# A nanobody against the ribonuclease P protein component

The nanobody covers an arginine-rich helix, a small hydrophobic patch along it, and the nearby N-terminal loop. This surface belongs to the ribonuclease P protein component of an Actinomycetota bacterium.

Target sequence: MIGRLQRRSDFTRLTEEGTYVRFGGLWCRMIADSHLEQPQVGYAIGRSFGGAVQRNRMRRRLRVLLHTHADQLRPGLYLVGAQTSLLTASPADLGRAVDGLLHGITKHYE

Starting nanobody: QVQLVESGGGLVQAGGSLRLSCAASGIIDSIDFMGWYRQAPGKERELVAGILLAEDETYYADSVKGRFTISRDNAKNTVYLQMNSLKPEDTAVYYCAAELKDDADTLYWGQGTQVTVSS

Backbone model:
Amino acid sequence: MIGRLQRRSDFTRLTEEGTYVRFGGLWCRMIADSHLEQPQVGYAIGRSFGGAVQRNRMRRRLRVLLHTHADQLRPGLYLVGAQTSLLTASPADLGRAVDGLLHGITKHYE
Amino acid sequence: QVQLVESGGGLVQAGGSLRLSCAASGIIDSIDFMGWYRQAPGKERELVAGILLAEDETYYADSVKGRFTISRDNAKNTVYLQMNSLKPEDTAVYYCAAELKDDADTLYWGQGTQVTVSS
């Protein structure tokens, strides 16, 4: 199960201590934290990505994709963002980008 | 403000099929995502299949691709999960979930329906 990143202090902690992972136009700031019950994920899709409808669509697509792979994430804090090049990505292309991002994330657990 | 009612679960032999239904009621005009999660004994709840209603885009977990199909009935505010080639590993309580477009981080849940696949 994936929870929602909500606390301002958690965003600050990610900014100060988080590890970057990048793949295929996606990026992630992450901190593994075994004291948490579940991964907590936020989405950094800012105004430069597009209009409100486009941003909400990308957040939902990323959320759905991450939820189908939730077992690959350890408890911790995660902030996920996307470059504007992904605005028109097909479901298959976005899926491959998420797969690559998850591969990079899981390498940091090793 | 959204109620979800699942139906269609049951006991089936491996290789068999089931079709789950989820009917939505309440403030359904704002629903922008519906999906099926499942929870096996001792496991965390996982997304199995989802559909983005405005885009008509479907998403599947790798473990079910090619076997499960999510679909919807535009007239009835209902989504379906057709489950074919069922395996014992598919045994779980299946939950319908929905998300409103203006409340993007809140999932509304049904009560769940049991699916049991015997070998």

Every structure and binding outcome here is computed, with nothing measured. Numbering is sequential along each chain and follows no antibody scheme. Each step makes replacements in the template, the best binder so far.

## The CDRs along the helix

Step 1. Binder K101 grazes target N56 and R60. In the model, does K101D tighten or loosen the complex?

Result: Neither, so the template stays. D101 grazes the same residues, probably too lightly for its charge to matter.

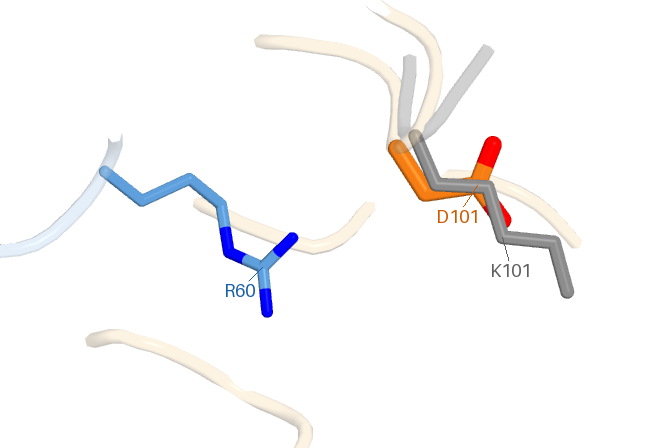
K101D near target R60, with the old side chain gray, the new orange and the target blue. Here and below, any dashes link polar atoms that lie close in one sampled model; the discussion ignores those that don't recur across predictions.

Step 2. Binder F33 rests on target V64, while L53 has no lasting contact. How does F33Y/L53F compare with the template in predicted affinity?

Result: It matches closely and is not kept. Y33 still covers V64 and F53 stays unengaged, though binder Y37 loses its hydrogen bond to target H67. Either ring seems to serve at 33.

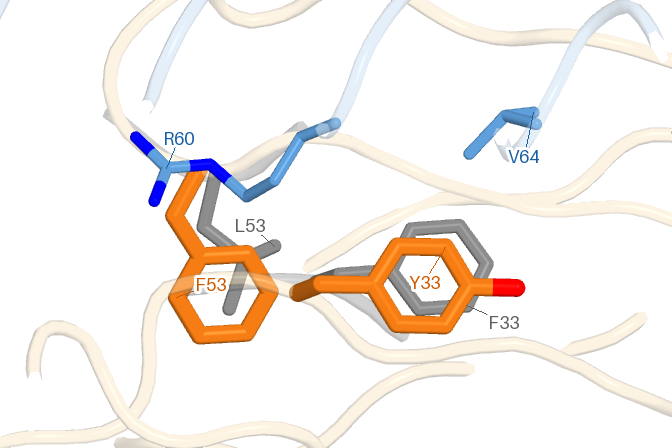
F33Y/L53F with target R60 and V64.

## CDR2 and its neighboring loops

Step 3. Binder L52 lies against target R60 and R61. Does L52H strengthen or weaken the modelled complex?

Result: It weakens it greatly, leaving no reliable pose, and is dropped. A polar ring may fit poorly against the arginines' hydrocarbon stems.

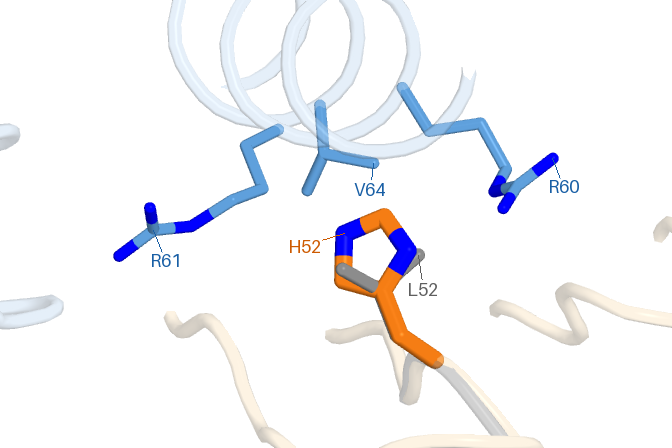
L52H laid onto the earlier pose, with target R60, R61 and V64.

Step 4. Binder E57 forms salt bridges with target R57 and R61 and touches P91; binder D105 pairs with target R4 and R63. Does E57W/D105E compromise predicted binding?

Result: Yes, severely, and the template stands. No dependable pose emerges. Losing the charge at 57 is a plausible cause, but neither replacement is isolated.

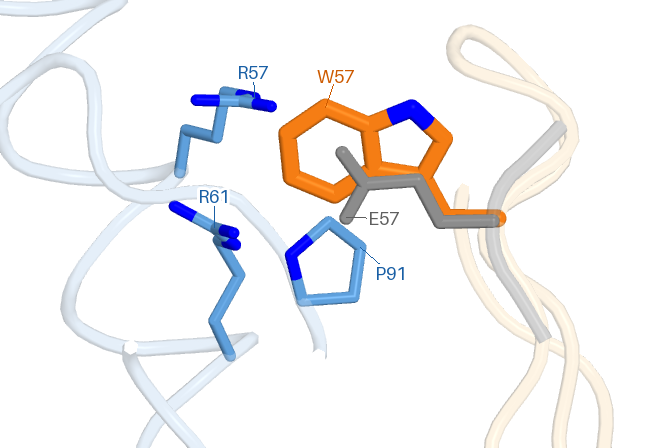
E57W laid onto the earlier pose, with target R57, R61 and P91.

Step 5. Binder D32 pairs with target R60, while binder Y59 hydrogen-bonds to target R61 and covers V64 and L65. In the model, does D32E/Y59W tighten or loosen the complex?

Result: It loosens it greatly and is discarded. The pose is uncertain, but tryptophan may be too bulky here, and it lacks tyrosine's hydroxyl.

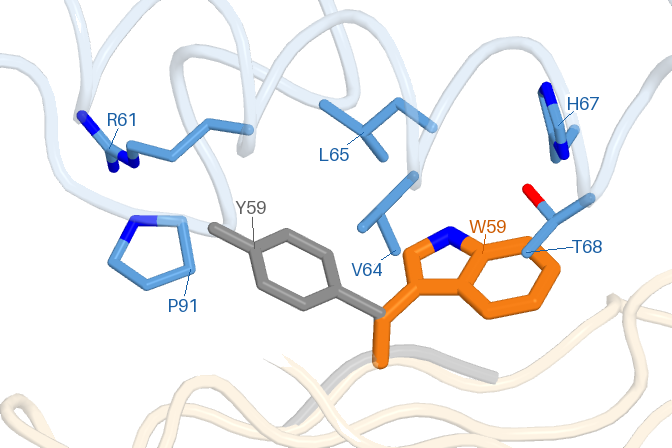
Y59W laid onto the earlier pose, near target R61, V64 and L65.

Step 6. Binder Y59 meets target R61, V64 and L65; binder L107 has no stable partner. How does Y59I/L107Y compare with the template in predicted affinity?

Result: It falls short, cannot be placed reliably, and is dropped. Losing the ring and hydroxyl at 59 could explain this, though L107Y may contribute.

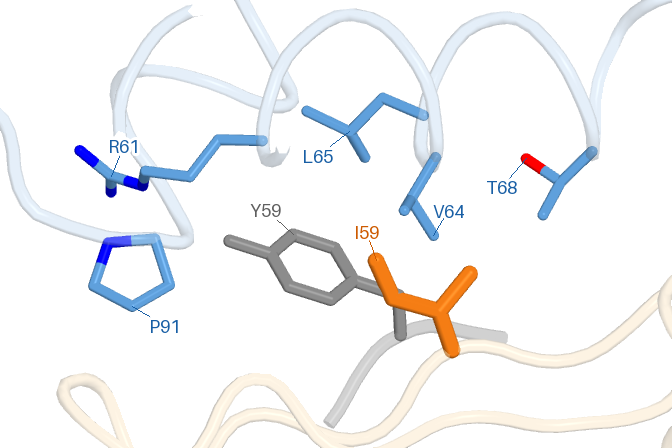
Y59I near target R61, V64 and L65.

## Around target R60 and R61

Step 7. Binder D32 forms a salt bridge with target R60, and the backbone of binder A104 hydrogen-bonds to target R63. Does D32E/A104Y strengthen or weaken the modelled complex?

Result: It strengthens it and becomes the template. E32 keeps the bridge, Y104 only brushes target R4, and binder W109 leaves target M1, so the contacts do not explain the gain. Tolerance of E32 here points to Y59W as the problem in step 5.

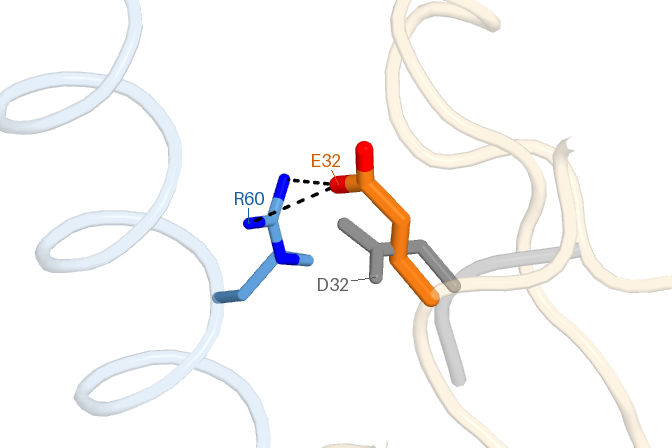
D32E beside target R60.

Step 8. Binder L52 now touches target R60, R61 and V64. Does L52K compromise predicted binding?

Result: Yes, severely; it has no trustworthy pose and is rejected. The arginines probably repel lysine's positive charge.

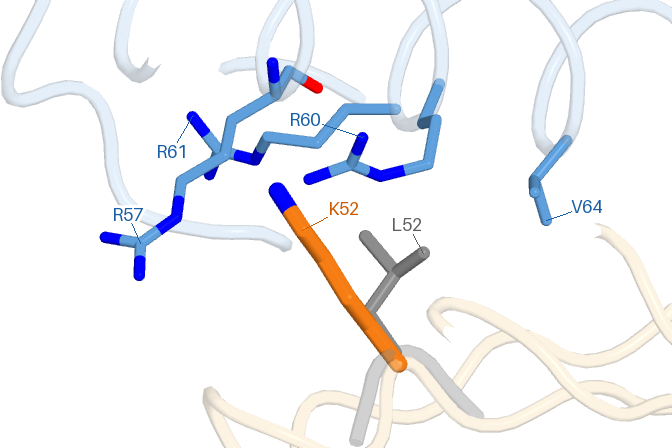
L52K laid onto the earlier pose, with target R57, R60, R61 and V64.

Step 9. Binder L52 still sits against target R60, R61 and V64. In the model, does L52V tighten or loosen the complex?

Result: It loosens it greatly, with no settled pose, so leucine stays. Valine is nonpolar but shorter and branched nearer the backbone, suggesting that reach and shape matter too.

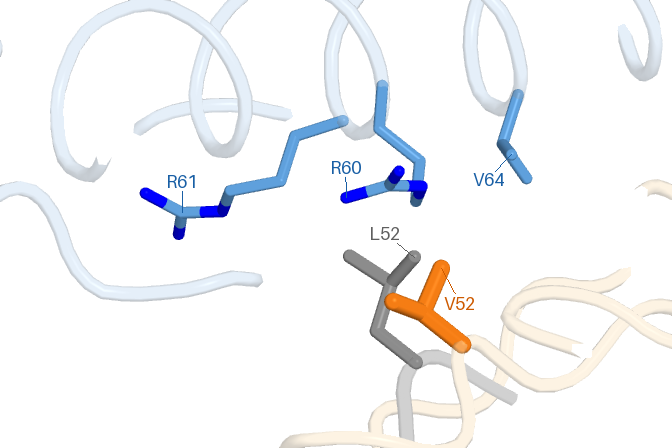
L52V with target R60, R61 and V64.

Step 10. Binder E55 pairs with target R57, and binder Y104 brushes target R4. How does E55T/Y104G compare with the template in predicted affinity?

Result: It falls short and is set aside. T55 disengages, and G104 skims target R60 and R63. Hydrogen bonds form elsewhere, but binder E32, Y37 and Y59 lose polar contacts. Removing an acid beside R57 may be part of the cost.

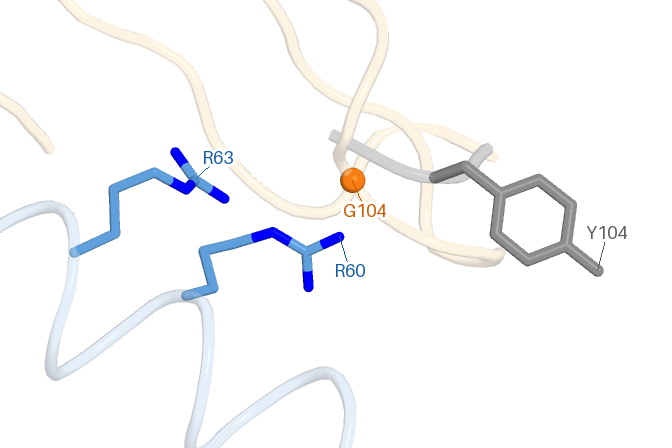
Y104G with target R60 and R63, the old binder laid onto the new pose.

Step 11. Binder F33 covers target V64; binder E57 pairs with target R61 and touches P91. Does F33K/E57L strengthen or weaken the modelled complex?

Result: It weakens it greatly, yields no credible pose, and is dropped. Either mismatch could be responsible: a charge against valine, or a hydrocarbon in place of a salt bridge.

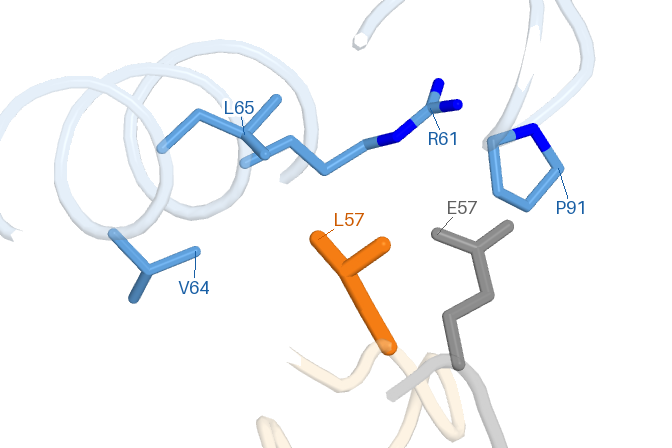
E57L with target R61, V64, L65 and P91.

Step 12. Binder D102 has no lasting contact, and Y104 grazes target R4. Does D102Y/Y104E compromise predicted binding?

Result: No, it roughly matches the template, which stays. Y102 remains unengaged. Binder E104 and E32 gain salt bridges to target R63, while binder Y37 loses its bond to target H67. That loss, or the cost of stripping water from charges, may cancel the gain.

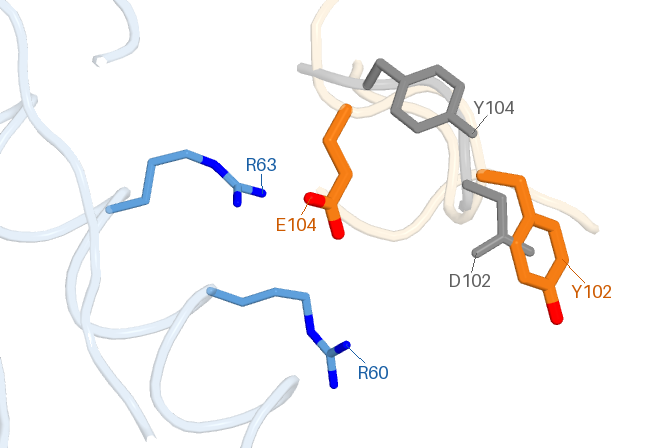
D102Y/Y104E with target R60 and R63, the old binder laid onto the new pose.

Step 13. Binder E57 and Y59 both engage target R61 and P91, and Y59 also covers target V64 and L65. In the model, does E57V/Y59W tighten or loosen the complex?

Result: It loosens it greatly and is discarded. The pose is unresolved, plausibly because R61 loses both its acidic and hydroxyl partners.

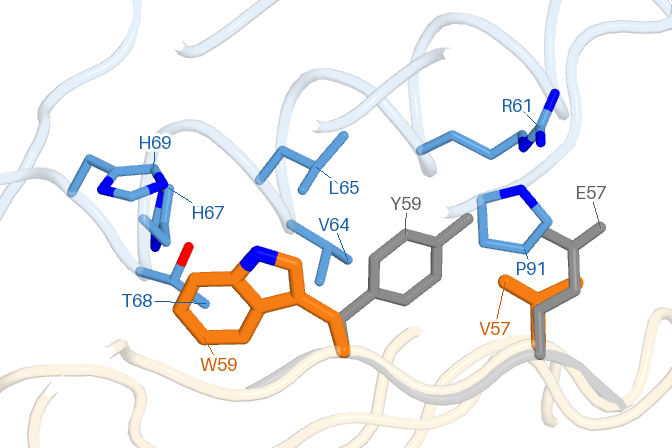
E57V/Y59W laid onto the earlier pose, near target R61, V64, L65 and P91.

## CDR1 and CDR3, from target R4 to V64

Step 14. Binder E32 forms a salt bridge with target R60, and binder D105 now simply rests on target R4. How does E32T/D105Q compare with the template in predicted affinity?

Result: It outperforms the template and replaces it. T32 still touches R60, Q105 adds a hydrogen bond to R4, and binder W109 returns to target M1. Neutral polar groups apparently suffice here, though neither replacement can take sole credit.

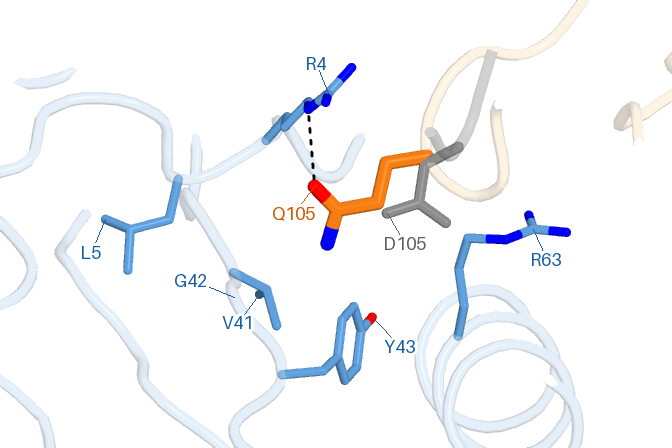
D105Q near target R4, Y43 and R63.

Step 15. Binder E99 leans on target R60 and pairs with R63. Does E99D strengthen or weaken the modelled complex?

Result: It strengthens it greatly and is carried forward. D99 lies against both arginines and forms salt bridges with them. Binder T32 and the L100 backbone gain hydrogen bonds to target R60, and binder L47 bonds to target H67, backbone to backbone. The shorter acid probably lets the surfaces settle closer.

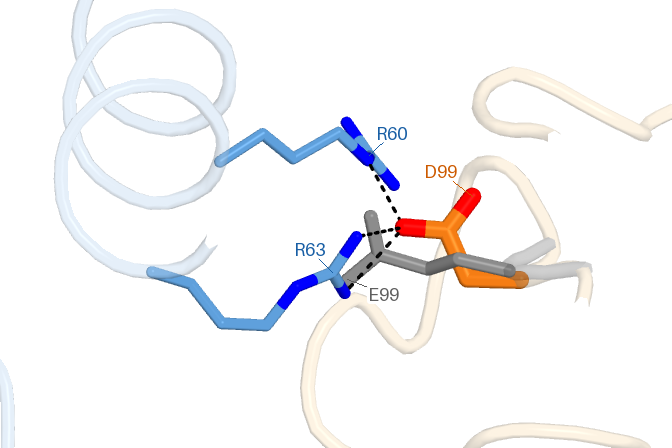
E99D with target R60 and R63.

Step 16. The backbone of binder L100 bonds to target R60. Binder Y104 now nestles against target Y43, R59 and R60, its backbone bonding to R63. Does L100I/Y104R compromise predicted binding?

Result: Yes, severely, so the template stands. I100 disengages, R104 merely skims target R4, and binder T32 loses its bond to R60. Charge repulsion at 104 is a likely cause, although isoleucine may also distort the loop.

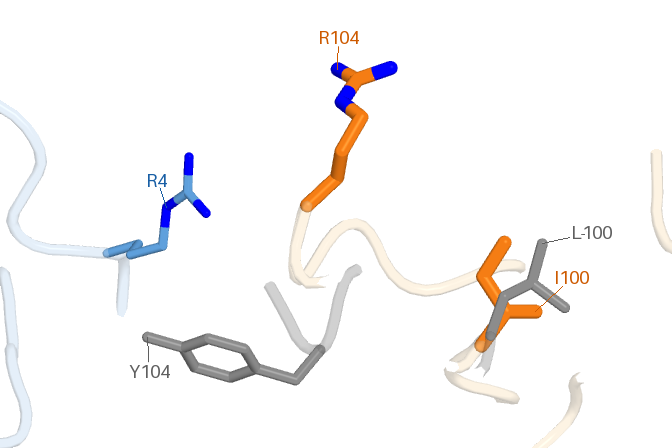
L100I/Y104R with target R4, the old binder laid onto the new pose.

Step 17. Binder F33 rests on target V64. In the model, does F33Y alone tighten or loosen the complex?

Result: Neither, and phenylalanine stays. Y33 keeps the contact, although binder L47 and Y59 lose hydrogen bonds. As in step 2, the added hydroxyl seems to offer no advantage.

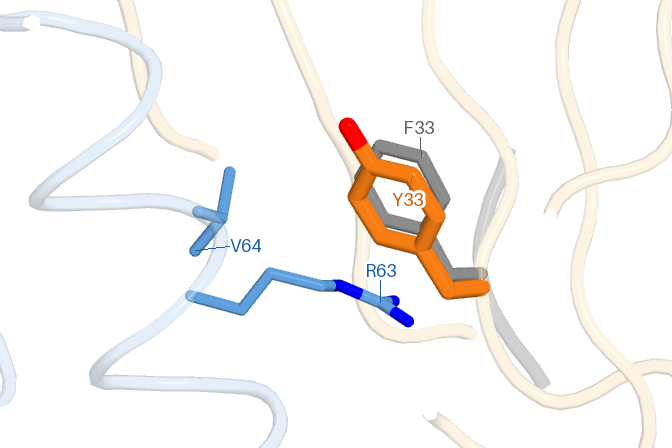
F33Y with target R63 and V64.

Step 18. Binder T32 and Q105 hydrogen-bond to target R60 and R4, respectively. How does T32W/Q105W compare with the template in predicted affinity?

Result: It falls short and is dropped. W32 lies on target R60 and V64, while W105 meets target R63 and V64 and bonds to H67. The binder shifts, and its Y37 and E44 lose bonds to target H67 and M1. The large rings seem to gain contact at the framework's expense.

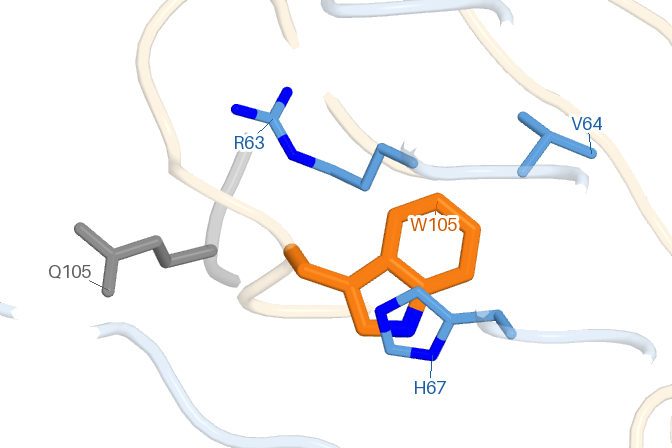
Q105W with target R63, V64 and H67, the old binder laid onto the new pose.

## The whole interface

The best design comes from step 15 and carries D32T/E99D/A104Y/D105Q. It has a confidently modelled interface and is predicted to bind far better than the start.

Final sequence: QVQLVESGGGLVQAGGSLRLSCAASGIIDSITFMGWYRQAPGKERELVAGILLAEDETYYADSVKGRFTISRDNAKNTVYLQMNSLKPEDTAVYYCAADLKDDYQTLYWGQGTQVTVSS

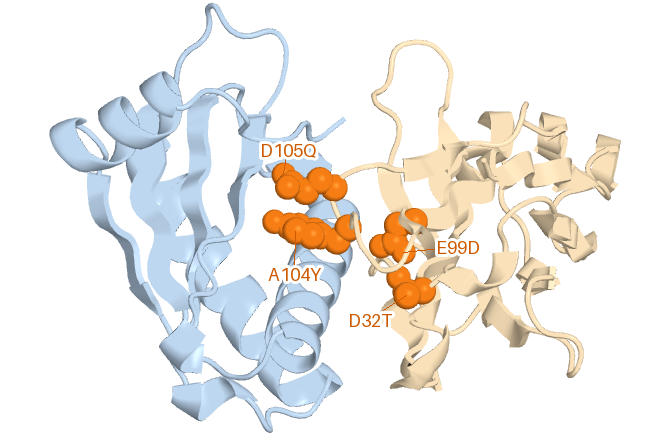
The final complex, with the target pale blue, the binder pale orange and side chains that differ from the start as orange spheres.

The predictions favor precisely placed acids: above all aspartate at binder position 99, reaching target R60 and R63, and probably glutamates at 55 and 57, facing target R57 and R61. Extra negative charge at 101 brings nothing, and neutral threonine at 32 with glutamine at 105 is preferred to the acids they replace.

For packing, they favor binder leucine at 52, phenylalanine or tyrosine at 33 over target V64, and tyrosines at 59 and 104, though the evidence for those last positions comes from paired replacements. Binder framework residues Y37, E44, R45, L47 and W109, never varied, extend the interface toward target H67 and M1.

The predictions argue against reshaping binder L52, adding positive charge among the target's arginines, trading binder E57 for a hydrophobic residue, and crowding the interface with tryptophan.